Minibinder design against Rubrivivax acireductone dioxygenase

The target was the Fe(2+)-requiring acireductone dioxygenase from Rubrivivax.

Target sequence: MQAWLFDEDGGVREHARGTAAGVALLARLGVDAGRVEIEPDADSGHHAALDALRRHYGIVHEDRVTVRPGDPAWPPLRARFLEEHTHADLELRVFVNGRGLFHVRLPAGGLAVLCSAGDWIAVPAGLAHRFDGGRLADFEALRFFSRAQGWEAMPTGAGAPTLPLLDELLAGRVTAPPAVARLA

Starting binder sequence: SFTYRDPDGGIEVEFRLPDPNDDGIYSKEDVAVFLKMAFGDERGARLLASLDSDDEVSKEEFRSFLEKVPADDDNRLSREEFVDILAAHQ

Predicted complex (target, then binder):
Amino acid sequence: MQAWLFDEDGGVREHARGTAAGVALLARLGVDAGRVEIEPDADSGHHAALDALRRHYGIVHEDRVTVRPGDPAWPPLRARFLEEHTHADLELRVFVNGRGLFHVRLPAGGLAVLCSAGDWIAVPAGLAHRFDGGRLADFEALRFFSRAQGWEAMPTGAGAPTLPLLDELLAGRVTAPPAVARLA
Amino acid sequence: SFTYRDPDGGIEVEFRLPDPNDDGIYSKEDVAVFLKMAFGDERGARLLASLDSDDEVSKEEFRSFLEKVPADDDNRLSREEFVDILAAHQ
């Protein structure tokens, strides 16, 4: 897991590298996250290692989305996933394989969270966000839902993303100021 | 569970109704949400109406019901419908 905290001007205020730092940053912002060991489950898709997480959040519905590179349906699906939206309930996502990026709107600035295999993120109800799987998407993610009607995305009507997308972040072109440069 | 596979084979979605109590019984409300999530509002409602049960559905009844769904052309999702359903769950 990695996370970037951006100010209102698009500058990087903080860059958390690794799960412990990412979880700590997200917790300060009211976003739950963590890591779980997930074994491959070729036939059932249940992933019993996630049962504690399912019980904790009261999960009642789920799906598993697998995207491999090169499918011509991905570009239009990517465009839909990049549309900013909210849910009436929390959004819980677990990455079984590959990686994905979440943008989360904050009162001032925004948050980008890179999830990889074993990472999970729970975006609170009502918090505006987007997802990017990149130009060449390659991921397997579980989508968990805790309410009968809370799973529907409610578009915010926001325009194009203003934070860096997955491919830009993976290229390493987005950096935080060095810790020594911070003034007390 | 119900699985949709894109014809080009690069995108797959498996919809699942968990049994967290492992009692083998689903409420009709949970089944209704599952059908709506997997097939959309209109088709999901039609499928729910064809399910002959009162307030509860056994795991076996639901599995048998879902196995019949692919045999009906009216339940086949287009690629556009599939994209819309996935985006609605975002």

Everything said here about structures, binding and outcomes comes from computer prediction rather than measurement.

The first mutant changed valine 13 to tyrosine, in the binder's second strand, and ranked worse than the starting design, which remained the parent. Val13 had rested against the target's Asp63 and Val65. Tyrosine kept both contacts and added a hydrogen bond to Asp63, but the backbone of binder Leu86 lost its hydrogen bond to target Arg143. The larger ring may have shifted how the binder sat.

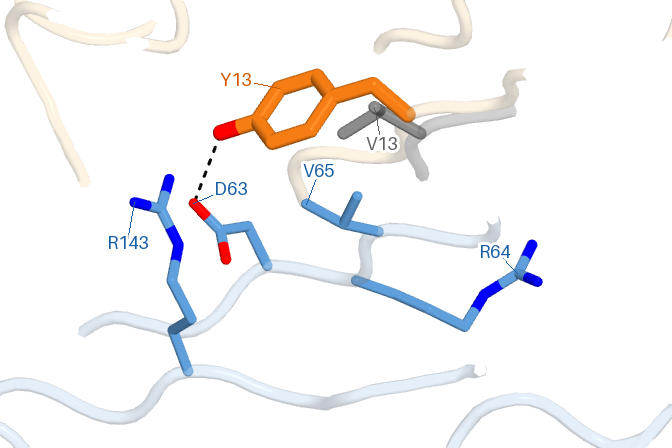
Valine 13 to tyrosine, with the old side chain in gray, the new one in orange, and target Asp63, Arg64, Val65 and Arg143 in blue. Throughout, dashed lines are the polar contacts of just the one model drawn; the text goes by what most predictions agree on, which may be fewer bonds.

Changing phenylalanine 15 to lysine in the second strand, together with lysine 36 to valine in the first helix, left predicted affinity about the same. Lys15 lay against target Asp63 as the ring had, while the shorter Val36 hardly reached target Trp151. Contacts elsewhere were both gained and lost, and neither change was kept.

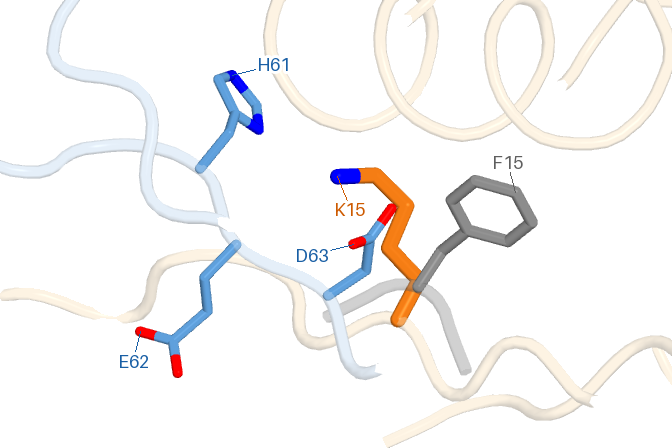
Phenylalanine 15 to lysine, beside target His61, Glu62 and Asp63.

The next mutant combined lysine 36 to tyrosine with leucine 86 to glycine, in the fourth helix, and scored far below the parent. It could not be placed reliably on the target. Leu86 had touched target Leu77, and glycine both removes that nonpolar contact and tends to destabilize helices. This is a plausible cause, although Tyr36 could also have contributed.

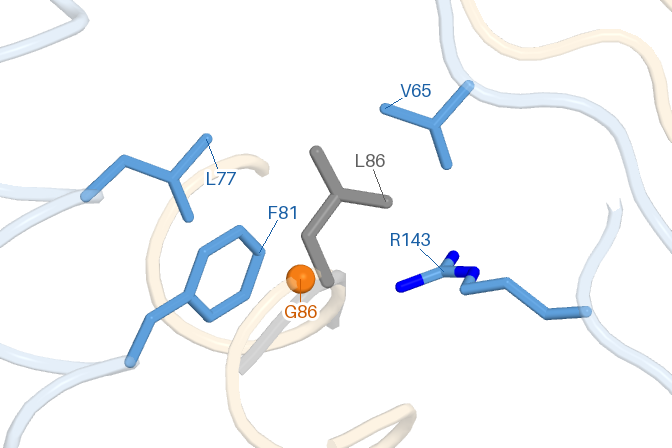
Leucine 86 to glycine, with target Val65, Leu77, Phe81 and Arg143.

With aspartate 8 to valine in a loop and isoleucine 11 to asparagine in the second strand, predicted affinity fell sharply. The modelled binding position was again uncertain. Ile11 had nestled among the target's Val67, Asp71, Ala73 and Trp74, a largely nonpolar patch that probably suits an amide poorly. Any effect of replacing Asp8, which had touched target Pro72, could not be separated out.

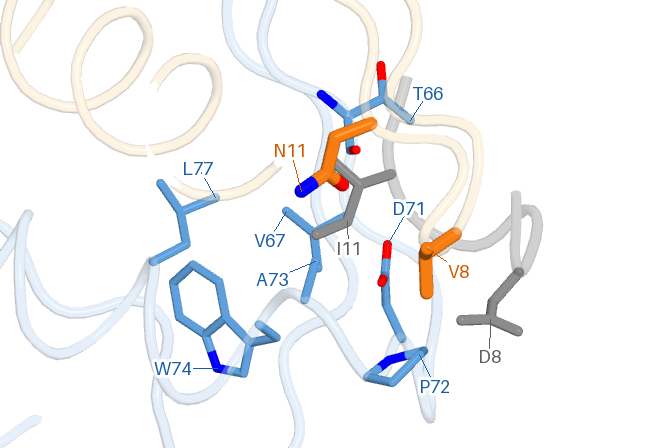
Isoleucine 11 to asparagine and aspartate 8 to valine, near target Val67, Asp71, Pro72 and Trp74.

Leucine 86 to valine, in the fourth helix, outperformed the parent in silico. Where leucine had leaned on target Leu77, valine also met target Val65 and Phe81, and it kept the backbone hydrogen bond to target Arg143. Binder Ile11 now reached Leu77 too. The compact, branched side chain seemingly let the nonpolar surfaces settle closer together. This mutant became the parent.

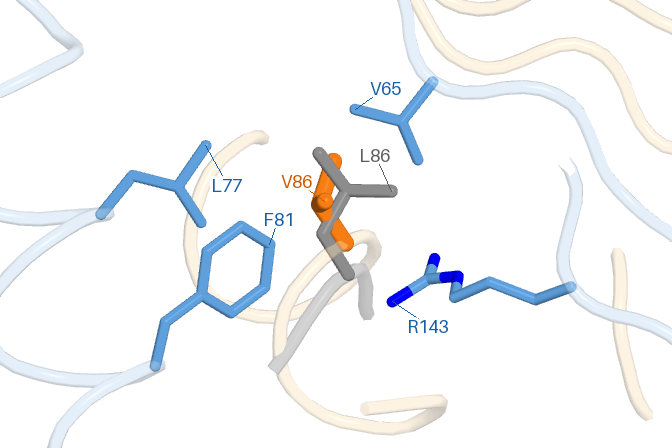
Leucine 86 to valine, with target Val65, Leu77, Phe81 and Arg143.

Changing glycine 10 to tyrosine, in the loop before the second strand, was expected to hurt binding. The backbone hydrogen bonds to target Arg68 and Asp71 survived and the ring lay against Arg68, but binder Arg16 lost its hydrogen bond to target His46. The local contacts did not explain the result; the loop may need glycine's backbone freedom.

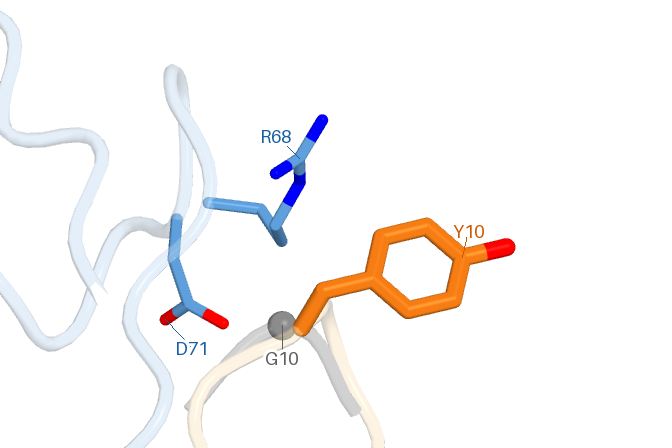
Glycine 10 to tyrosine, beside target Arg68 and Asp71.

Phenylalanine 15 to arginine scored below the parent. Arginine preserved the contact with target Asp63 and added a salt bridge to it, but also brought positive charge close to target Arg143. Along the same strand, binder Glu12 lost its salt bridge to target Arg64, and binder Arg16 left target His46. Repulsion and these shifts may have outweighed the new ion pair.

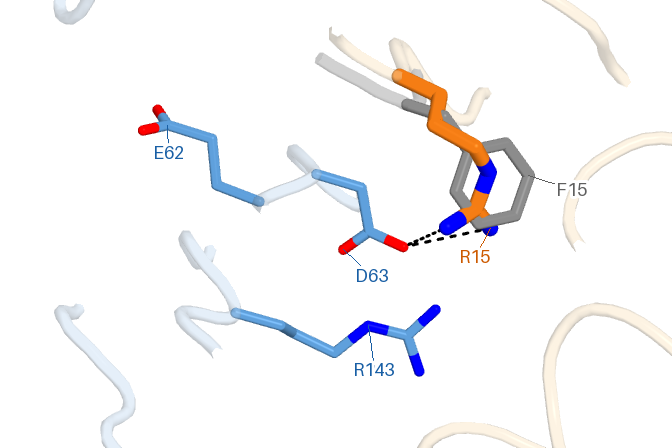
Phenylalanine 15 to arginine, with target Glu62, Asp63 and Arg143.

A mutant carrying glutamate 12 to arginine in the second strand and histidine 89 to methionine in the C-terminal tail ranked worse. Position 12 kept its backbone pairing with target Thr66, but traded a salt bridge with target Arg64 for a like charge near target Arg68. Met89 retained the contact with target Trp151 and added one with target Arg143. The charge reversal seems the likelier cause, though it was not tested alone.

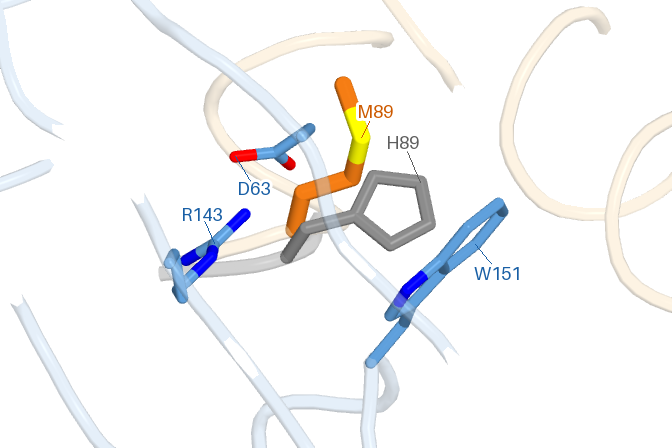
Histidine 89 to methionine, near target Asp63, Arg143 and Trp151.

On changing arginine 79 to methionine, in the fourth helix, predicted affinity fell. Both side chains lay against target Pro72 and Ala73, so the local contacts offered no explanation. Farther away, binder Arg16 gave up a salt bridge with target Glu62 and gained a hydrogen bond to the backbone of target Gly45.

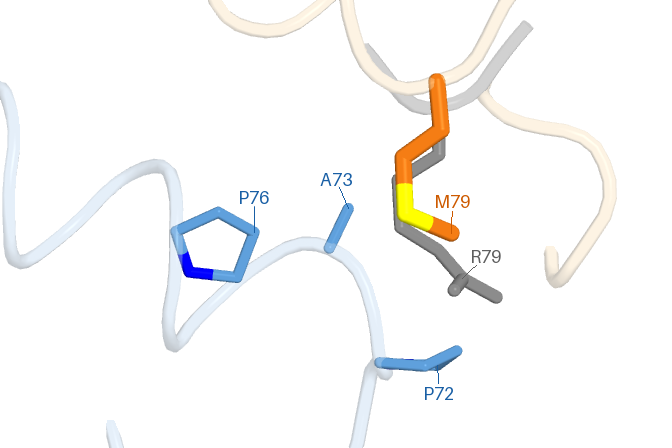
Arginine 79 to methionine, beside target Pro72, Ala73 and Pro76.

Aspartate 8 to glutamine with valine 86 to isoleucine scored level with the parent and was not carried forward. Gln8 stayed on target Pro72 and removed a negative charge near target Asp71. Ile86 reproduced valine's contacts with target Val65, Leu77 and Phe81, suggesting that this patch accepts either beta-branched side chain.

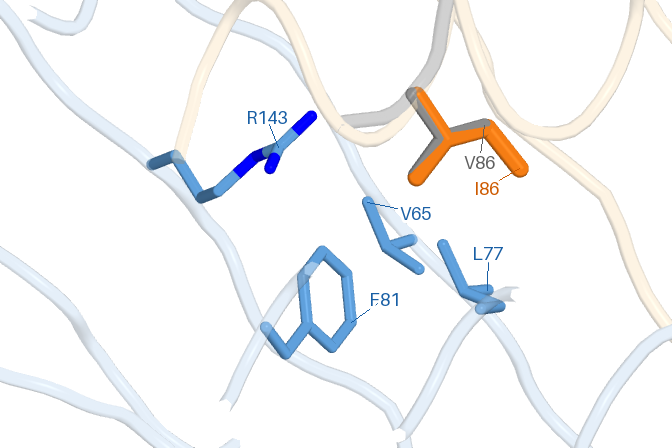
Valine 86 to isoleucine, with target Val65, Leu77, Phe81 and Arg143.

Valine 13 to tyrosine returned alongside methionine 37 to isoleucine, in the first helix, and the pair underperformed in silico. Tyr13 again formed a hydrogen bond to target Asp63, while Ile37 held on to target Trp151 but lost methionine's contact with target His61. The result agreed with that for Tyr13 alone, leaving the role of Ile37 unclear.

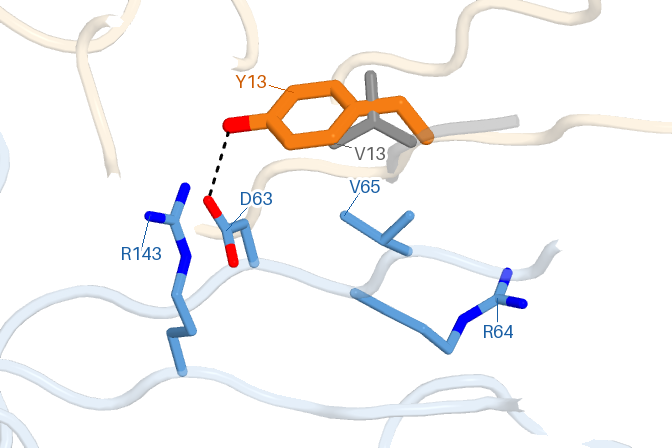
Valine 13 to tyrosine, near target Asp63, Arg64, Val65 and Arg143.

With tyrosine 4 to glutamine in the first strand and phenylalanine 15 to tyrosine in the second, predicted affinity rose. Position 4 had no consistent contact with the target before or after, and Tyr15 rested on target Asp63 as phenylalanine had. Binder Glu12 lost its salt bridge to target Arg64 and binder Arg16 left target His46, so the contacts did not account for the gain. A hydroxyl-bearing ring may suit the polar surroundings, but either change could have been responsible. Both passed into the new parent.

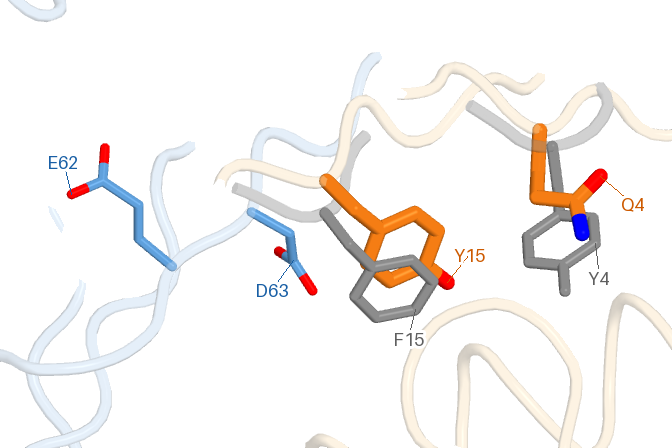
Phenylalanine 15 to tyrosine and tyrosine 4 to glutamine, with target Glu62 and Asp63.

Proline 18 to isoleucine, in the loop after the second strand, combined with histidine 89 to proline, ranked worse. Ile18 extended the contact with target Val60 to target Ile59 and Glu62, and paired with the Val60 backbone. Pro89 stayed against target Arg143, Phe145 and Trp151 but lacked histidine's hydrogen bond to Arg143. Binder Met37 came away from target His61 and Phe145, so the loop's new contacts may have come at the expense of helix packing.

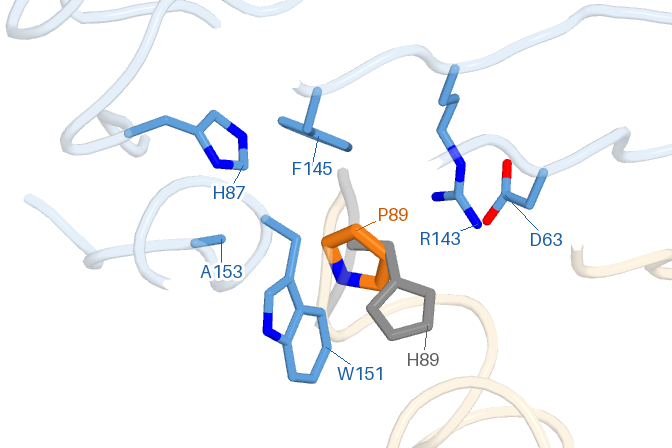
Histidine 89 to proline, among target His87, Arg143, Phe145 and Trp151.

Methionine 37 to tryptophan made little difference to the ranking, and the parent was retained. The indole kept the contacts with target His61 and Trp151, and reached target Glu62 and Asp63 in place of Phe145. Meanwhile binder Pro18 left target Val60, and binder Lys36 left target Trp151. The gains and losses from the extra bulk apparently cancelled.

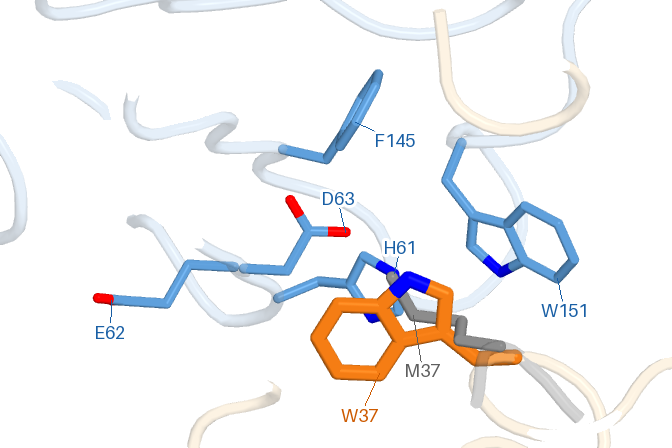
Methionine 37 to tryptophan, with target His61, Glu62, Asp63, Phe145 and Trp151.

Glycine 9 to arginine, in the loop before the second strand, together with histidine 89 to leucine, ranked far worse. Gly9 had only grazed target Asp71, whereas arginine lay across it and target Pro72, and binder Asp6 lost contact with target Ala73. Leu89 touched target Asp63, Arg143 and Trp151, but lost target Phe145 and the backbone hydrogen bond to target Arg93. A distorted loop, a displaced tail or both could explain the drop.

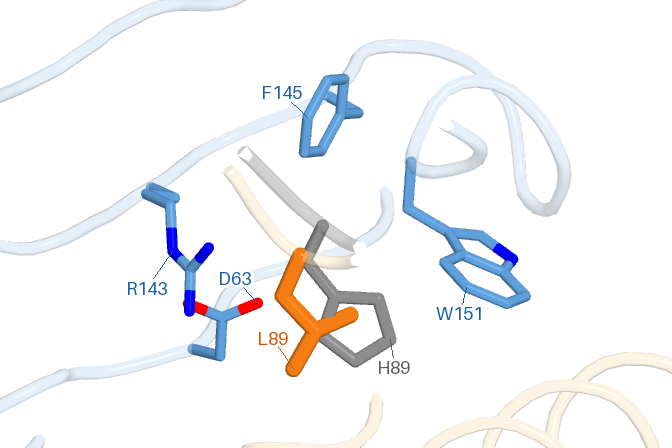
Histidine 89 to leucine, near target Asp63, Arg143, Phe145 and Trp151.

Arginine 79 to methionine paired with histidine 89 to proline scored above the parent and replaced it. Met79 touched target Pro72 and Ala73 as arginine had. Pro89 lost the hydrogen bond to target Arg143 but still lay against that residue and target Phe145 and Trp151, and its backbone stayed bonded to target Arg93. Binder Arg16 also regained target His46. Proline may have steadied the tail against the aromatic rings. However, each change had earlier appeared in a mutant that ranked worse, so the benefit seemed to depend on the surrounding sequence.

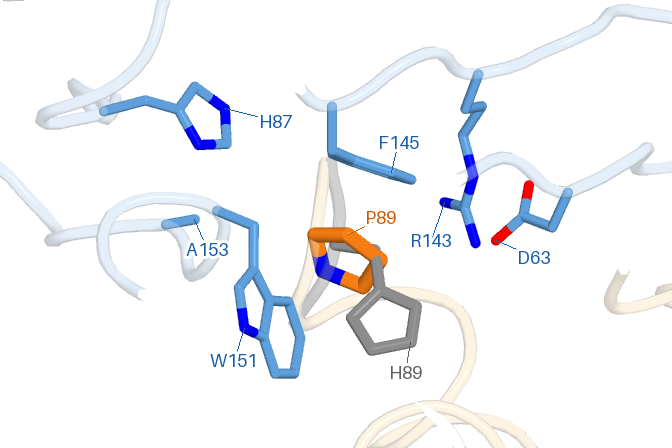
Histidine 89 to proline, with target His87, Arg143, Phe145 and Trp151.

Aspartate 6 to serine, in the loop after the first strand, with proline 89 to methionine left predicted affinity essentially unchanged, and neither was adopted. Ser6 replaced a like-charge approach to target Asp71 with a hydrogen bond but no longer touched target Ala73. Met89 kept target Phe145 and Trp151 while losing target Arg143. These effects may have offset each other.

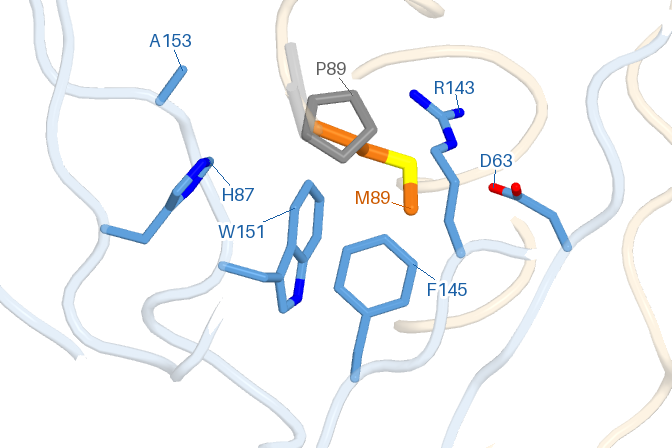
Proline 89 to methionine, among target His87, Arg143, Phe145 and Trp151.

The best design overall carried tyrosine 4 to glutamine, phenylalanine 15 to tyrosine, arginine 79 to methionine, leucine 86 to valine and histidine 89 to proline. It ranked far better than the starting design, and its interface was predicted with confidence.

Final binder sequence: SFTQRDPDGGIEVEYRLPDPNDDGIYSKEDVAVFLKMAFGDERGARLLASLDSDDEVSKEEFRSFLEKVPADDDNRLSMEEFVDIVAAPQ

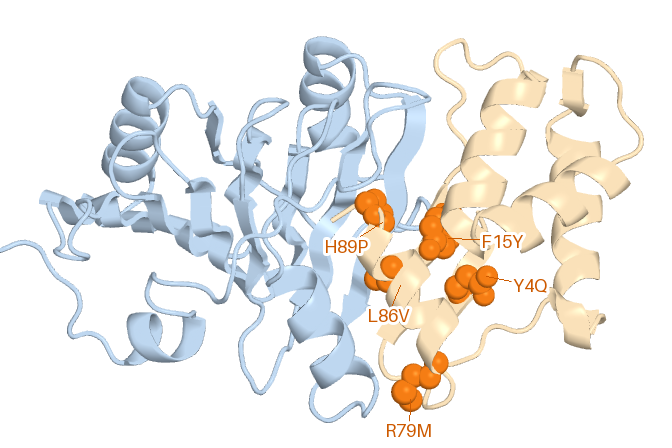
The final complex, with the target in pale blue, the binder in pale orange and the side chains that differ from the start as orange spheres.

Taken together, the predictions favored a binder whose residues 10, 12, 14 and 16 paired backbone to backbone with target Arg68, Thr66, Arg64 and Glu62. Along that binder strand, they favored nonpolar Ile11 against target Val67, Trp74 and Leu77, compact Val13, glutamates at 12 and 14 near the target's arginines, and tyrosine at 15, which was tested only with Gln4. The clearest single gain came from a small, branched nonpolar side chain at binder position 86, facing target Leu77 and Phe81. Binder Met37 and Pro89 covered target Phe145 and Trp151, although both positions showed some tolerance and Pro89 ranked better only alongside Met79.

The predictions disfavored tyrosine at binder positions 10 and 13 and arginine at 15, even though each added a local interaction. On the less certain evidence of paired changes, they also argued against glycine at 86, asparagine at 11 and arginine at 9 or 12.